The binder covers a patch of helix and neighboring strand on a YCII-related domain-containing protein from an Acidobacteriota bacterium. The helical side offers a phenylalanine among arginines and glutamates, while the strand side mixes aromatic and polar residues.

Target sequence: MPLYLRLLTVSGSPDEVAAATKGHIEQLDRLRVAGQLHLAGEFVNGDGFVEILDVEDRFEAERLTRESPLVERGLTSWFLREWKESGHGR

The binder is an antibody Fv, starting from: VH: QVQLQESGGDLVKPGGSLRLSCAASGFTFSKSRMNWVRQAPGKGLEWLSSILDEKKIINYADSVKGRFTISRDNAKNSLYLQMNSLRAEDTAVYYCARLLDYADKDDLEEYWGQGTLVTVSS VL: QSALTQPPSASGSPGQSVTISCTGTSSDVGLFDTVSWYQQHPGKAPKLMIYEVSKRASGVPDRFSGSKSGNTASLTVSGLQAEDEADYFCSSLGENGKVVFGGGTKLTVL

The predicted pose of the binder on its target:
Amino acid sequence: MPLYLRLLTVSGSPDEVAAATKGHIEQLDRLRVAGQLHLAGEFVNGDGFVEILDVEDRFEAERLTRESPLVERGLTSWFLREWKESGHGR
Amino acid sequence: QVQLQESGGDLVKPGGSLRLSCAASGFTFSKSRMNWVRQAPGKGLEWLSSILDEKKIINYADSVKGRFTISRDNAKNSLYLQMNSLRAEDTAVYYCARLLDYADKDDLEEYWGQGTLVTVSS
Amino acid sequence: QSALTQPPSASGSPGQSVTISCTGTSSDVGLFDTVSWYQQHPGKAPKLMIYEVSKRASGVPDRFSGSKSGNTASLTVSGLQAEDEADYFCSSLGENGKVVFGGGTKLTVL
């Protein structure tokens, strides 16, 4: 399946973001079990998330993104871009 | 041949409601993200809303959120815009469109209807 | 909702070149190559001319070209012809899956 970079940038208050992050991590855990999460990480300063989704198409990536409590509650903005893993020597 | 044909534009009073329709043919409507875009007389284009599926993947511009509702009926190849609480600034030509959204790398063309005029006036 | 900023008008004589700018935010313009340009003649629907900043749509002559520097995209029309007199709009795919349009530029061929 194609890979999608998901970039979430924080726009909500720290308290609201912290509350919604629990549900976001639950989504990431479900995606990991389903083999739909290639990589997940956060910016060190806490103002965003970078994730690589392994899903059927961009519309599925968008559905998952809109289901995150961070997005649903308007606490992050999002971008989705099709992504290709770079190999060594490529 | 691809066709998008809007209908339902009319003269309505402020505070009124109107429902626009768009009939689609010549492409796989059910797999396409569909959009409404409007153009006030002598003004630029304003994106209003998009819909990918009948329930969940729906977007609205802030200017119309809460007043306008996009919907689709894939069995009828039809797109709809329910417009409530209409204001004078909603006067525009309303276009139904399939815009590039980069989900289909092999389809490099956009599809636009001819537009339907909505006039909101006392 | 932020609109992309275009000059309201531009003009040139036949055979000259004209450049129309489209300025937005880093999220709307700068970060990704998602700017498109449309030509619209009176009474007609918009026609896609340029996509992905610089790629010409099918059937669009090479005198139409696009570029981007920072948060400003540009459409250049060279070898101006009378039929190029039209309105020109930019658009982009912004954050949260939303489309934004510019306010449009009326191009007059003198």
């Amino acid at each position: 399946m194609p890979l999608y970079l998901r970039l979430l940038t924080v726009s909500g208050s720290p308290d609201e973001v912290a509350a919604a992050t629990k549900g976001h991590i639950e989504q990431l855990d479900r995606l990991r079990v389903a083999g739909q999460l290639h990589l997940a990480g956060e910016f060190v300063n806490g103002d965003g998330f970078v994730e690589i989704l392994d899903v059927e198409d961009r519309f599925e990536a968008e559905r998952l993104t809109r289901e995150s409590p961070l997005v649903e509650r308007g606490l992050t903005s999002w971008f989705l871009r099709e992504w290709k893993e770079s190999g060594h020597g490529r | 041949q691809v066709q998008l044909q809007e209908s339902g534009g009319d003269l309505v009073k402020p505070g009124g409601s109107l429902r626009l329709s768009c009939a689609a043919s010549g492409f796989t409507f059910s797999k396409s993200r569909m959009n409404w875009v409007r153009q006030a007389p002598g003004k630029g284009l304003e994106w209003l809303s998009s819909i990918l599926d009948e329930k969940k993947i729906i977007n609205y511009a802030d200017s119309v959120k809460g007043r306008f509702t996009i919907s689709r009926d894939n069995a009828k190849n039809s797109l709809y815009l329910q417009m409530n609480s209409l204001r004078a600034e909603d006067t525009a030509v309303y276009y139904c469109a399939r815009l590039l959204d980069y989900a289909d790398k092999d389809d490099l063309e956009e599809y636009w209807g001819q537009g339907t005029l909505v006039t909101v006036s006392s | 909702q932020s609109a992309l900023t275009q000059p309201p008008s531009a003009s040139g004589s036949p055979g000259q070149s004209v450049t129309i700018s489209c300025t937005g935010t880093s999220s709307d313009v700068g970060l990704f190559d998602t700017v498109s340009w449309y030509q619209q003649h009176p009474g007609k629907a918009p026609k896609l001319m340029i996509y992905e900043v610089s790629k010409r749509a099918s059937g669009v002559p090479d005198r139409f070209s696009g570029s981007k520097s920072g948060n400003t995209a540009s459409l250049t029309v060279s070898g101006l012809q009378a039929e190029d007199e039209a309105d020109y709009f930019c658009s982009s795919l912004g954050e949260n899956g939303k489309v934004v349009f510019g306010g449009g530029t009326k191009l007059t061929v003198l």

All structures and binding outcomes here come from computation, not experiment. H: and L: mark the binder's heavy and light chains, each numbered sequentially rather than by an antibody scheme, and residues without a prefix belong to the target.

In the starting model, the heavy chain takes the helix. H:R33 forms a salt bridge with E62, H:L52 and H:A103 rest on F59, H:I57 lies against E62 and R63, and H:N59 hydrogen-bonds to R66. The light chain takes the strand, with L:F32 against F79 and R81, and L:N96 pairing backbone to backbone with W78. Each variant is built on the current lead and compared with it.

## Variant 1

The predicted effect of H:I57F/H:A103G/L:L31F on binding is unfavorable. In CDR-H2, H:F57 reaches F59 and R66 as well as E62 and R63. However, glycine in CDR-H3 gives up the alanine's packing on F59, and L:F31 in CDR-L1 trades a glancing contact with F79 for the target's L7. No single swap can be blamed, and the starting design remains the current lead.

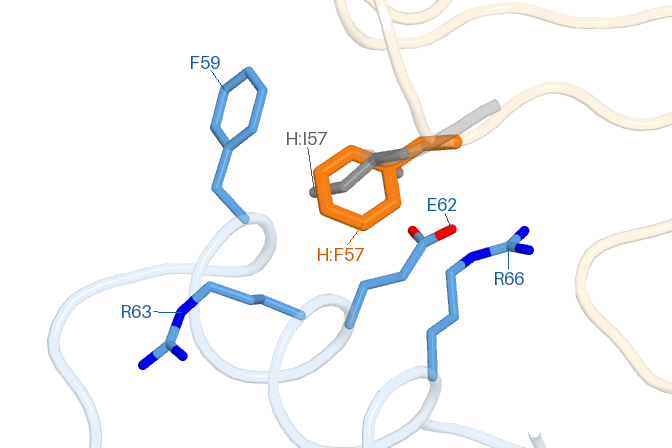
H:I57F is shown with the old side chain in gray, the new one in orange, and target residues F59, E62, R63 and R66 in blue. Each close-up shows one of several predicted models, with close polar atoms joined by dashes; some don't hold up in repeat predictions, and the text doesn't count them.

## Variant 2

Carrying H:Y102P/H:D104N/L:G97D, the binder is expected to attach more firmly. In CDR-L3, where glycine only grazed W78, L:D97 packs against it and forms a salt bridge with R58, despite the like charge of E62 nearby. In CDR-H3, H:P102 settles onto R58, which the tyrosine hardly reached, while position H:104 has no lasting contact either way. Engaging R58 is a plausible source of the gain, and all three swaps enter the current lead.

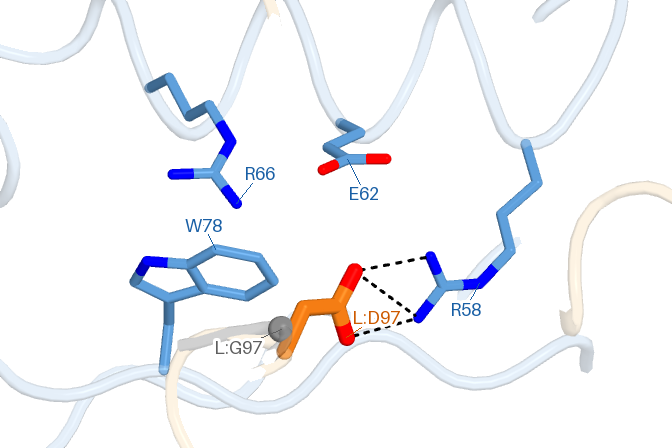
L:G97D is shown with target residues R58, E62, R66 and W78.

## Variant 3

When L:L31F is introduced alone, the modelled complex is weaker. In the current lead this leucine rests on F79, whereas the phenylalanine finds no stable partner. The larger, flat ring presumably fits poorly where the branched side chain sits, so leucine stays.

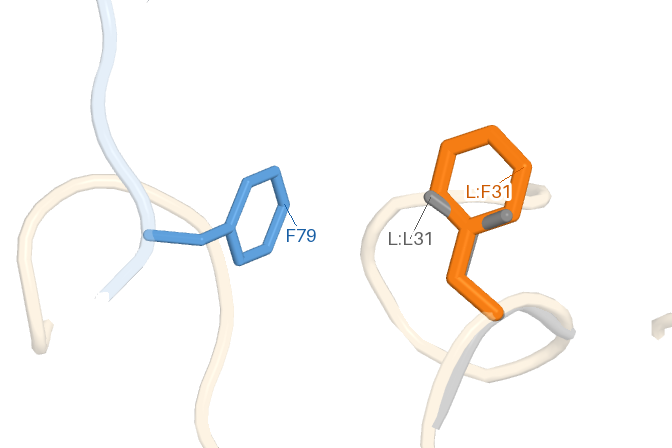
L:L31F is shown beside the target's F79.

## Variant 4

With H:N59M/L:F32Q, the predicted hold on the target is about the same. Methionine in CDR-H2 lies against R66, as the asparagine does. Glutamine in CDR-L1 keeps F79 but lets go of R81, which instead meets L:D33 and hydrogen-bonds to the backbone of L:L31. Those new contacts may offset the losses, which include the packing of L:S27 and L:E95 on F79. Neither swap is kept.

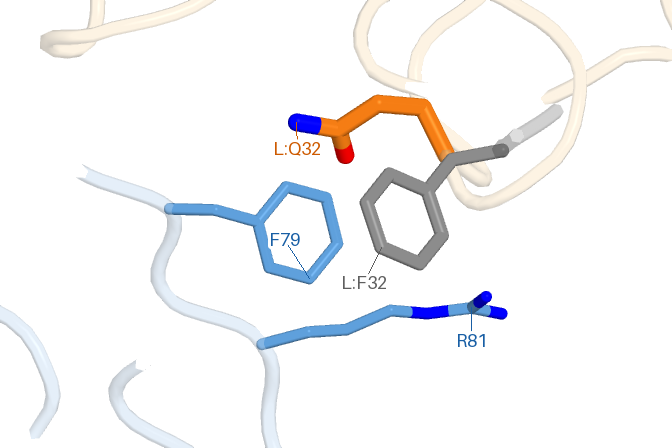
L:F32Q is shown with target residues F79 and R81.

## Variant 5

For H:I57Y/H:I58T/L:D97G, the computed effect on binding is strongly unfavorable. Going back to glycine at L:97 removes the R58 salt bridge and most of that residue's contact with W78. H:Y57 lies on R63 and R66, abandoning the isoleucine's contacts with F59 and E62, while position H:58 only brushes R66 before and after. Either set of losses could matter, and the current lead stands.

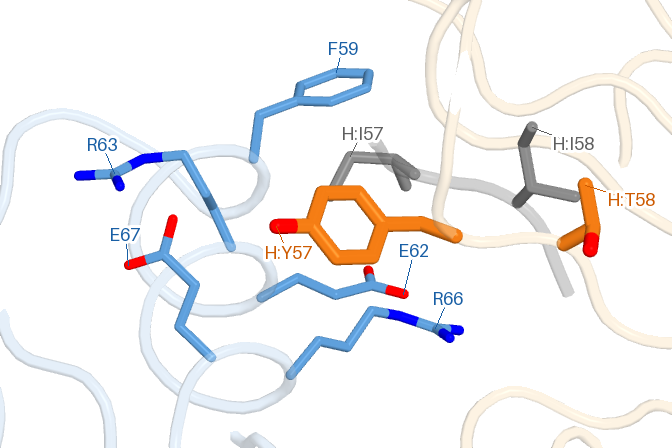
H:I57Y/H:I58T is shown with target residues F59, E62, R63, R66 and E67.

## Variant 6

With L:D33E/L:T34Q in CDR-L1, the binder is predicted to attach less firmly. Both side chains grow longer, yet they only skim R81, as the threonine already did. Across the interface, H:I57 loses its packing on F59. The local contacts do not explain the decline well, and both swaps are dropped.

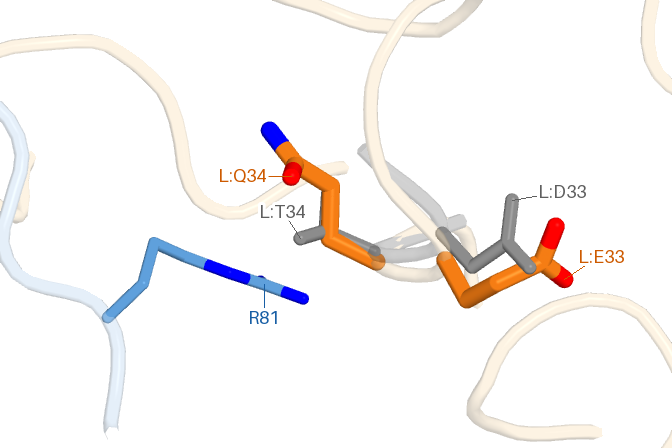
L:D33E/L:T34Q is shown near the target's R81.

## Variant 7

Introducing H:I57L gives a weaker complex in the model. Isoleucine spans F59, E62 and R63, but leucine retains only E62, and a new backbone hydrogen bond from H:I58 to R66 does not make up the difference. Since the two side chains are isomers, shape seems to matter here beyond hydrophobicity. Isoleucine stays.

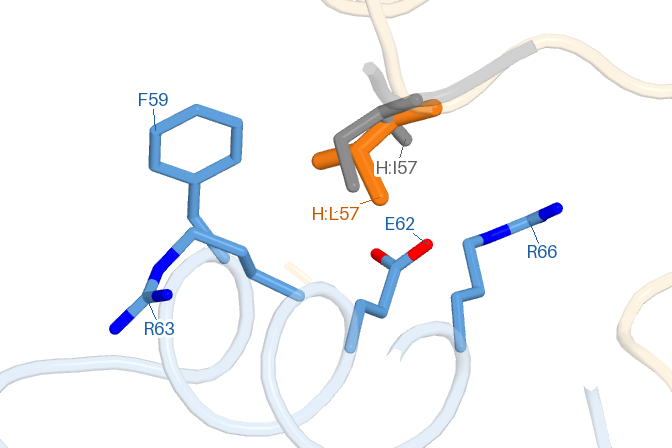
H:I57L is shown with target residues F59, E62, R63 and R66.

## Variant 8

The swap is L:D97N, and the predicted hold is much looser. Asparagine is close to aspartate in size and still packs on W78, but without a charge it cannot form the R58 salt bridge. H:N59 also slips off R66. This is the cleanest evidence that pairing with R58 is worth more than relieving any repulsion from E62, and the current lead keeps its aspartate.

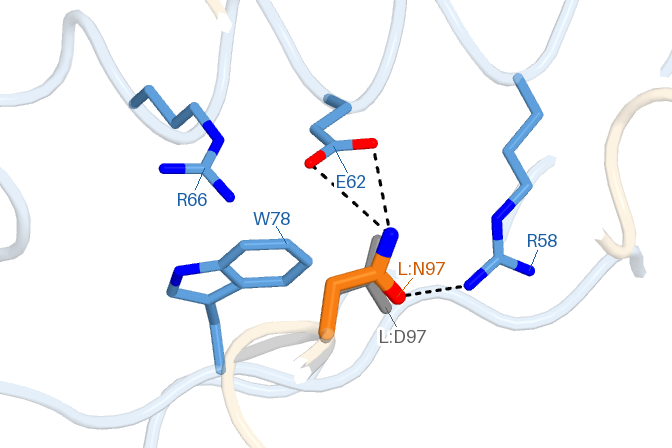
L:D97N is shown with target residues R58, E62, R66 and W78.

## Variant 9

The modelled effect of H:I57M/H:P102D/L:N96Y on binding is unfavorable. Methionine keeps the isoleucine's partners and adds R66, and H:D102 gains a salt bridge with R58. In CDR-L3, L:Y96 preserves the packing and the backbone pairing with W78, but loses the asparagine's other hydrogen bonds to that residue. This loss may outweigh the gains, though the swaps are not separated. None is carried forward.

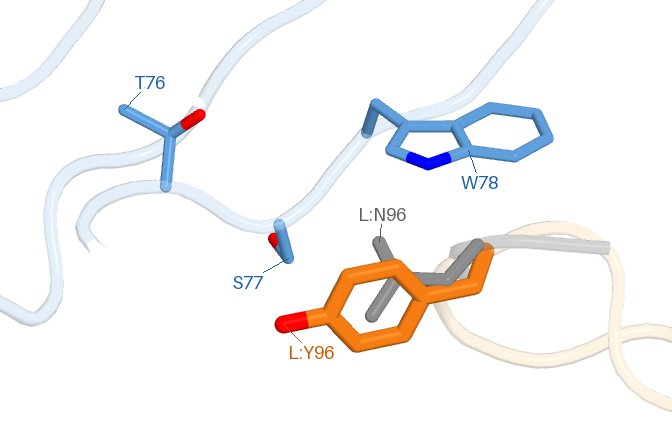
L:N96Y is shown with target residues T76, S77 and W78.

## Variant 10

Carrying H:L52Y, the binder is predicted to attach more firmly. This CDR-H2 position packs on F59 before and after, but an aromatic ring plausibly offers the phenylalanine a broader surface. In addition, H:K56 comes to rest on R63 and L:E95 hydrogen-bonds to S77, although that bond also appears in many losing variants. H:L52Y joins the current lead.

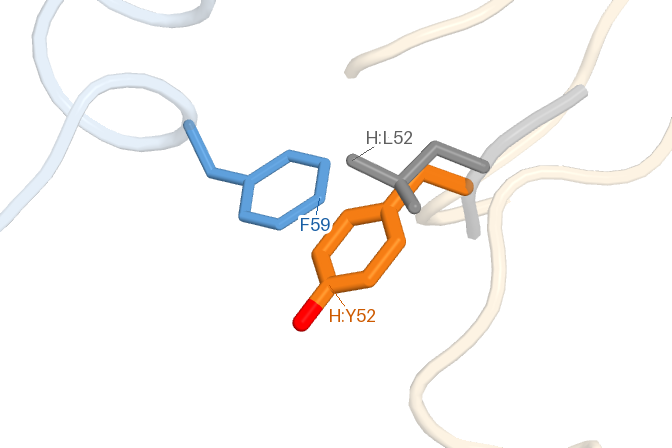
H:L52Y is shown beside the target's F59.

## Variant 11

When L:F32M goes in, the computed complex is weaker. Phenylalanine lies against both F79 and R81, while methionine merely grazes R81. That arginine picks up a salt bridge with L:D33 and a hydrogen bond to the L:L31 backbone, but these apparently cannot replace the lost packing. The glutamine of variant 4 at least held on to F79. Phenylalanine stays.

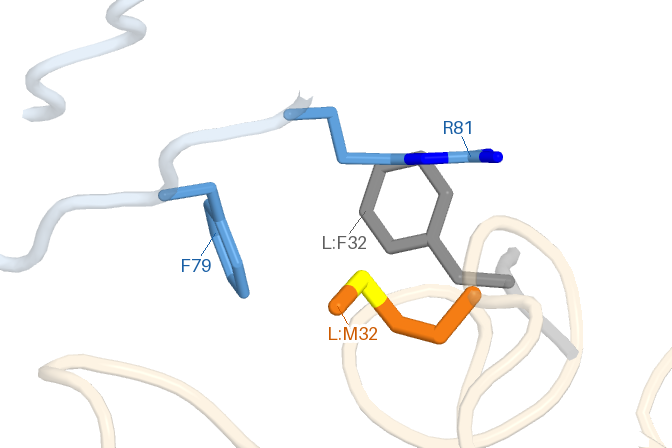
L:F32M is shown with target residues F79 and R81.

## Variant 12

With L:N96F, the expected hold on the target is far looser. Asparagine packs along S77 and W78 and hydrogen-bonds to W78. The variant yields no reliable bound structure, so its contacts cannot be read. As with tyrosine in variant 9, a bulky ring seems a poor substitute for the small amide, and the swap is discarded.

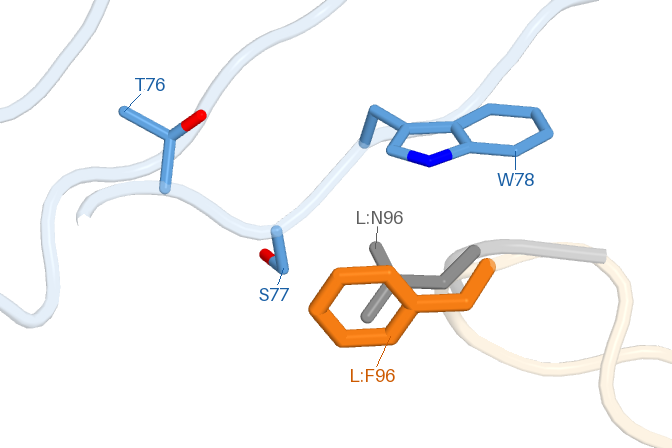
L:N96F is shown with target residues T76, S77 and W78.

## Variant 13

The predicted effect of H:S32H/H:A103G on binding is favorable. Neither serine nor histidine at H:32, in CDR-H1, makes a lasting contact, and glycine only brushes R58 and F59 where alanine packed on them. However, the nearby H:D101 and H:N104 now both lie against F59, so glycine may let CDR-H3 settle differently around that ring. It cannot take sole credit, since it is never tried alone and also appears in the losing variant 1. Both swaps enter the current lead.

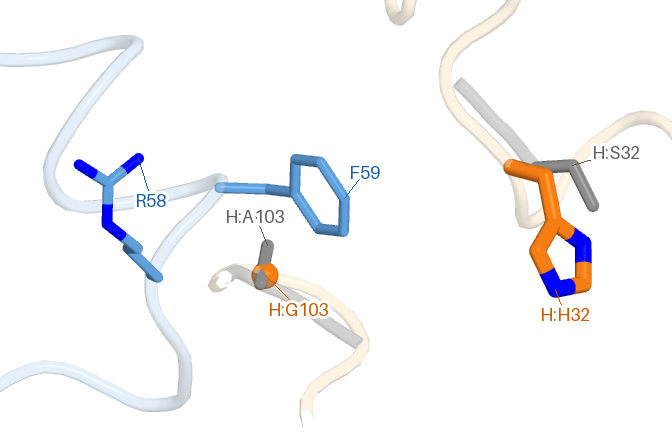
H:S32H/H:A103G is shown with target residues R58 and F59.

## Variant 14

Carrying H:D53P/H:P102S/L:T34S, the binder is expected to attach far less firmly. In the current lead, H:D53 of CDR-H2 forms a salt bridge with R63. Proline exchanges that for packing on F59, and H:K56 comes away from R63 and E67. Serine at H:102 loses the packing on R58, while position L:34 still only skims R81. The heavy-chain losses are the likelier cause, and nothing is kept.

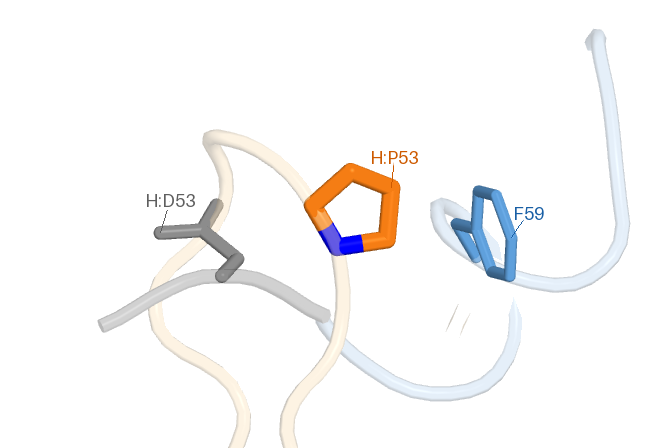
H:D53P is shown beside the target's F59, with the old binder laid onto the new pose.

## Variant 15

When H:I57R/H:G103D/H:K105R is introduced, the modelled complex is much weaker. H:D103 gains a salt bridge with R58, but arginine at H:105 in CDR-H3 loses the lysine's bridge to E82. H:R57 keeps F59 and E62 but leaves R63, as do H:D53 and H:K56. An added positive charge may be unwelcome on this arginine-rich helix. The current lead is unchanged.

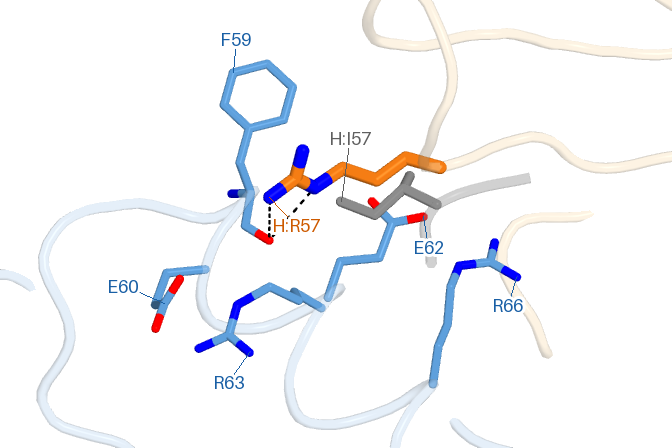
H:I57R is shown with target residues F59, E60, E62, R63 and R66.

## Variant 16

The swaps are H:I57R/H:P102D/L:E95L, and the predicted hold is far looser. They replace the isoleucine on the helix, the proline on R58 and the CDR-L3 glutamate lying along S77 and F79. The binder can no longer be placed with confidence, so there are no new contacts to explain the result. All three are dropped.

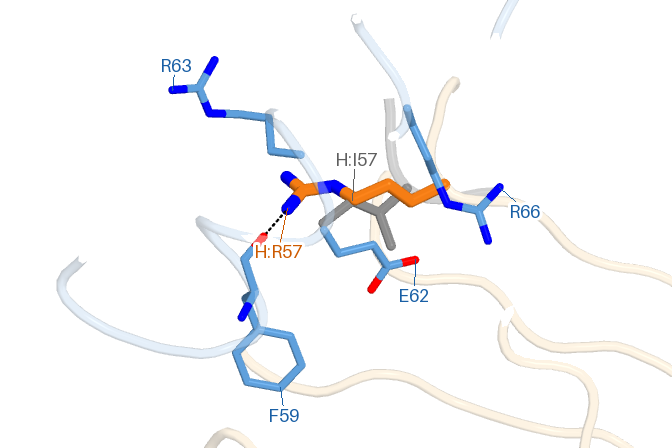
H:I57R is shown with target residues F59, E62, R63 and R66.

## Variant 17

For H:I57Q/H:D101E, the computed effect on binding is strongly unfavorable. Glutamate in CDR-H3 rests on F59, as the aspartate does. Glutamine hydrogen-bonds to the F59 backbone and stays on R63, but gives up E62, and R63 loses both H:D53 and H:K56. As in variant 15, disruption around R63 is a reasonable suspect. Neither swap is kept.

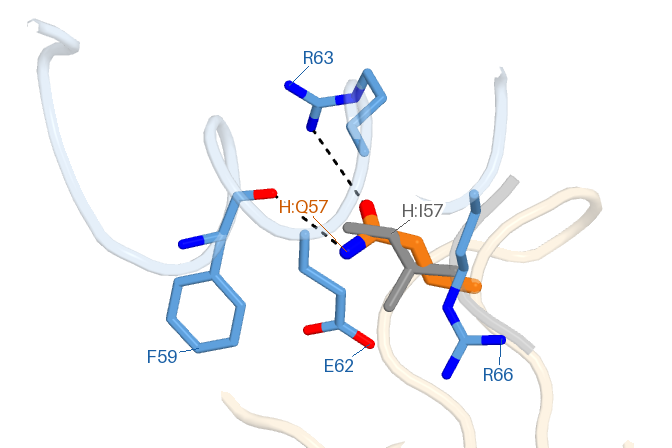
H:I57Q is shown with target residues F59, E62, R63 and R66.

## Variant 18

Carrying H:D53N/L:F32L, the binder is predicted to attach much less firmly. Leucine still packs on F79 and R81, whereas neutral H:N53 loses the R63 salt bridge and finds no replacement. The backbone hydrogen bond from H:I58 to R66 also goes. The contacts point toward the missing charge, though losing the aromatic ring may contribute. The current lead stands.

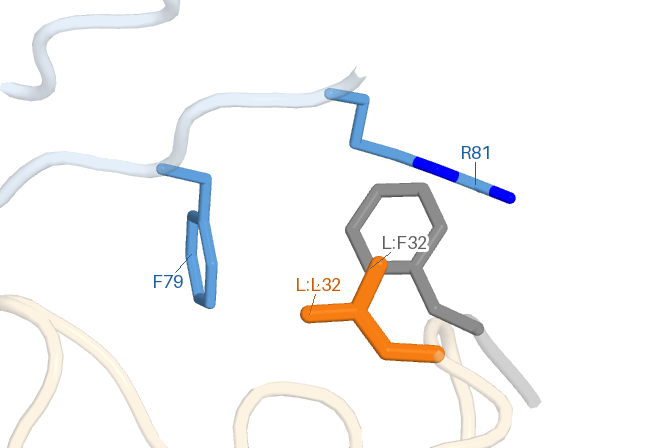
L:F32L is shown with target residues F79 and R81.

## What the target wants

The best design is variant 13, which carries H:S32H/H:L52Y/H:Y102P/H:A103G/H:D104N/L:G97D. It is predicted to bind far better than the starting design, and its interface is modelled with confidence.

Final sequence: VH: QVQLQESGGDLVKPGGSLRLSCAASGFTFSKHRMNWVRQAPGKGLEWLSSIYDEKKIINYADSVKGRFTISRDNAKNSLYLQMNSLRAEDTAVYYCARLLDPGNKDDLEEYWGQGTLVTVSS VL: QSALTQPPSASGSPGQSVTISCTGTSSDVGLFDTVSWYQQHPGKAPKLMIYEVSKRASGVPDRFSGSKSGNTASLTVSGLQAEDEADYFCSSLGENDKVVFGGGTKLTVL

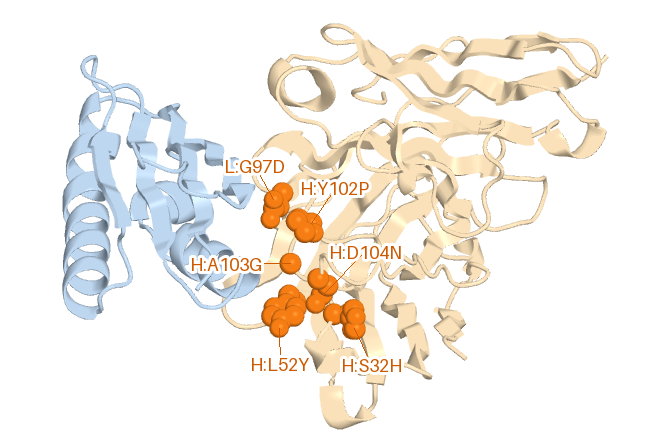
The whole final complex is shown with the target in pale blue, the binder in pale orange, and side chains that differ from the start as orange spheres.

The predictions favor acidic side chains facing the helix arginines: L:D97 for R58, the best-isolated case, and H:D53 for R63. Basic residues meet the target's glutamates, with H:R33 at E62, H:K56 at E72 and H:K105 at E82. Around F59, the models prefer an aromatic at H:52, isoleucine at H:57, and a CDR-H3 that lies against the ring while H:P102 covers R58. On the strand, they favor a small hydrogen-bonding amide at L:96 for W78, leucine at L:31, and a side chain at L:32 that packs on F79, as phenylalanine does.

The predictions argue against neutralizing L:D97 or H:D53, putting aromatic rings at L:31 or L:96, and using methionine at L:32. Every variant that replaces H:I57 also fares worse, although only leucine is tested alone. An extra salt bridge to R58 from CDR-H3 does not rescue variants that lose contacts elsewhere, so the models favor keeping the existing hold on R63 and W78 intact.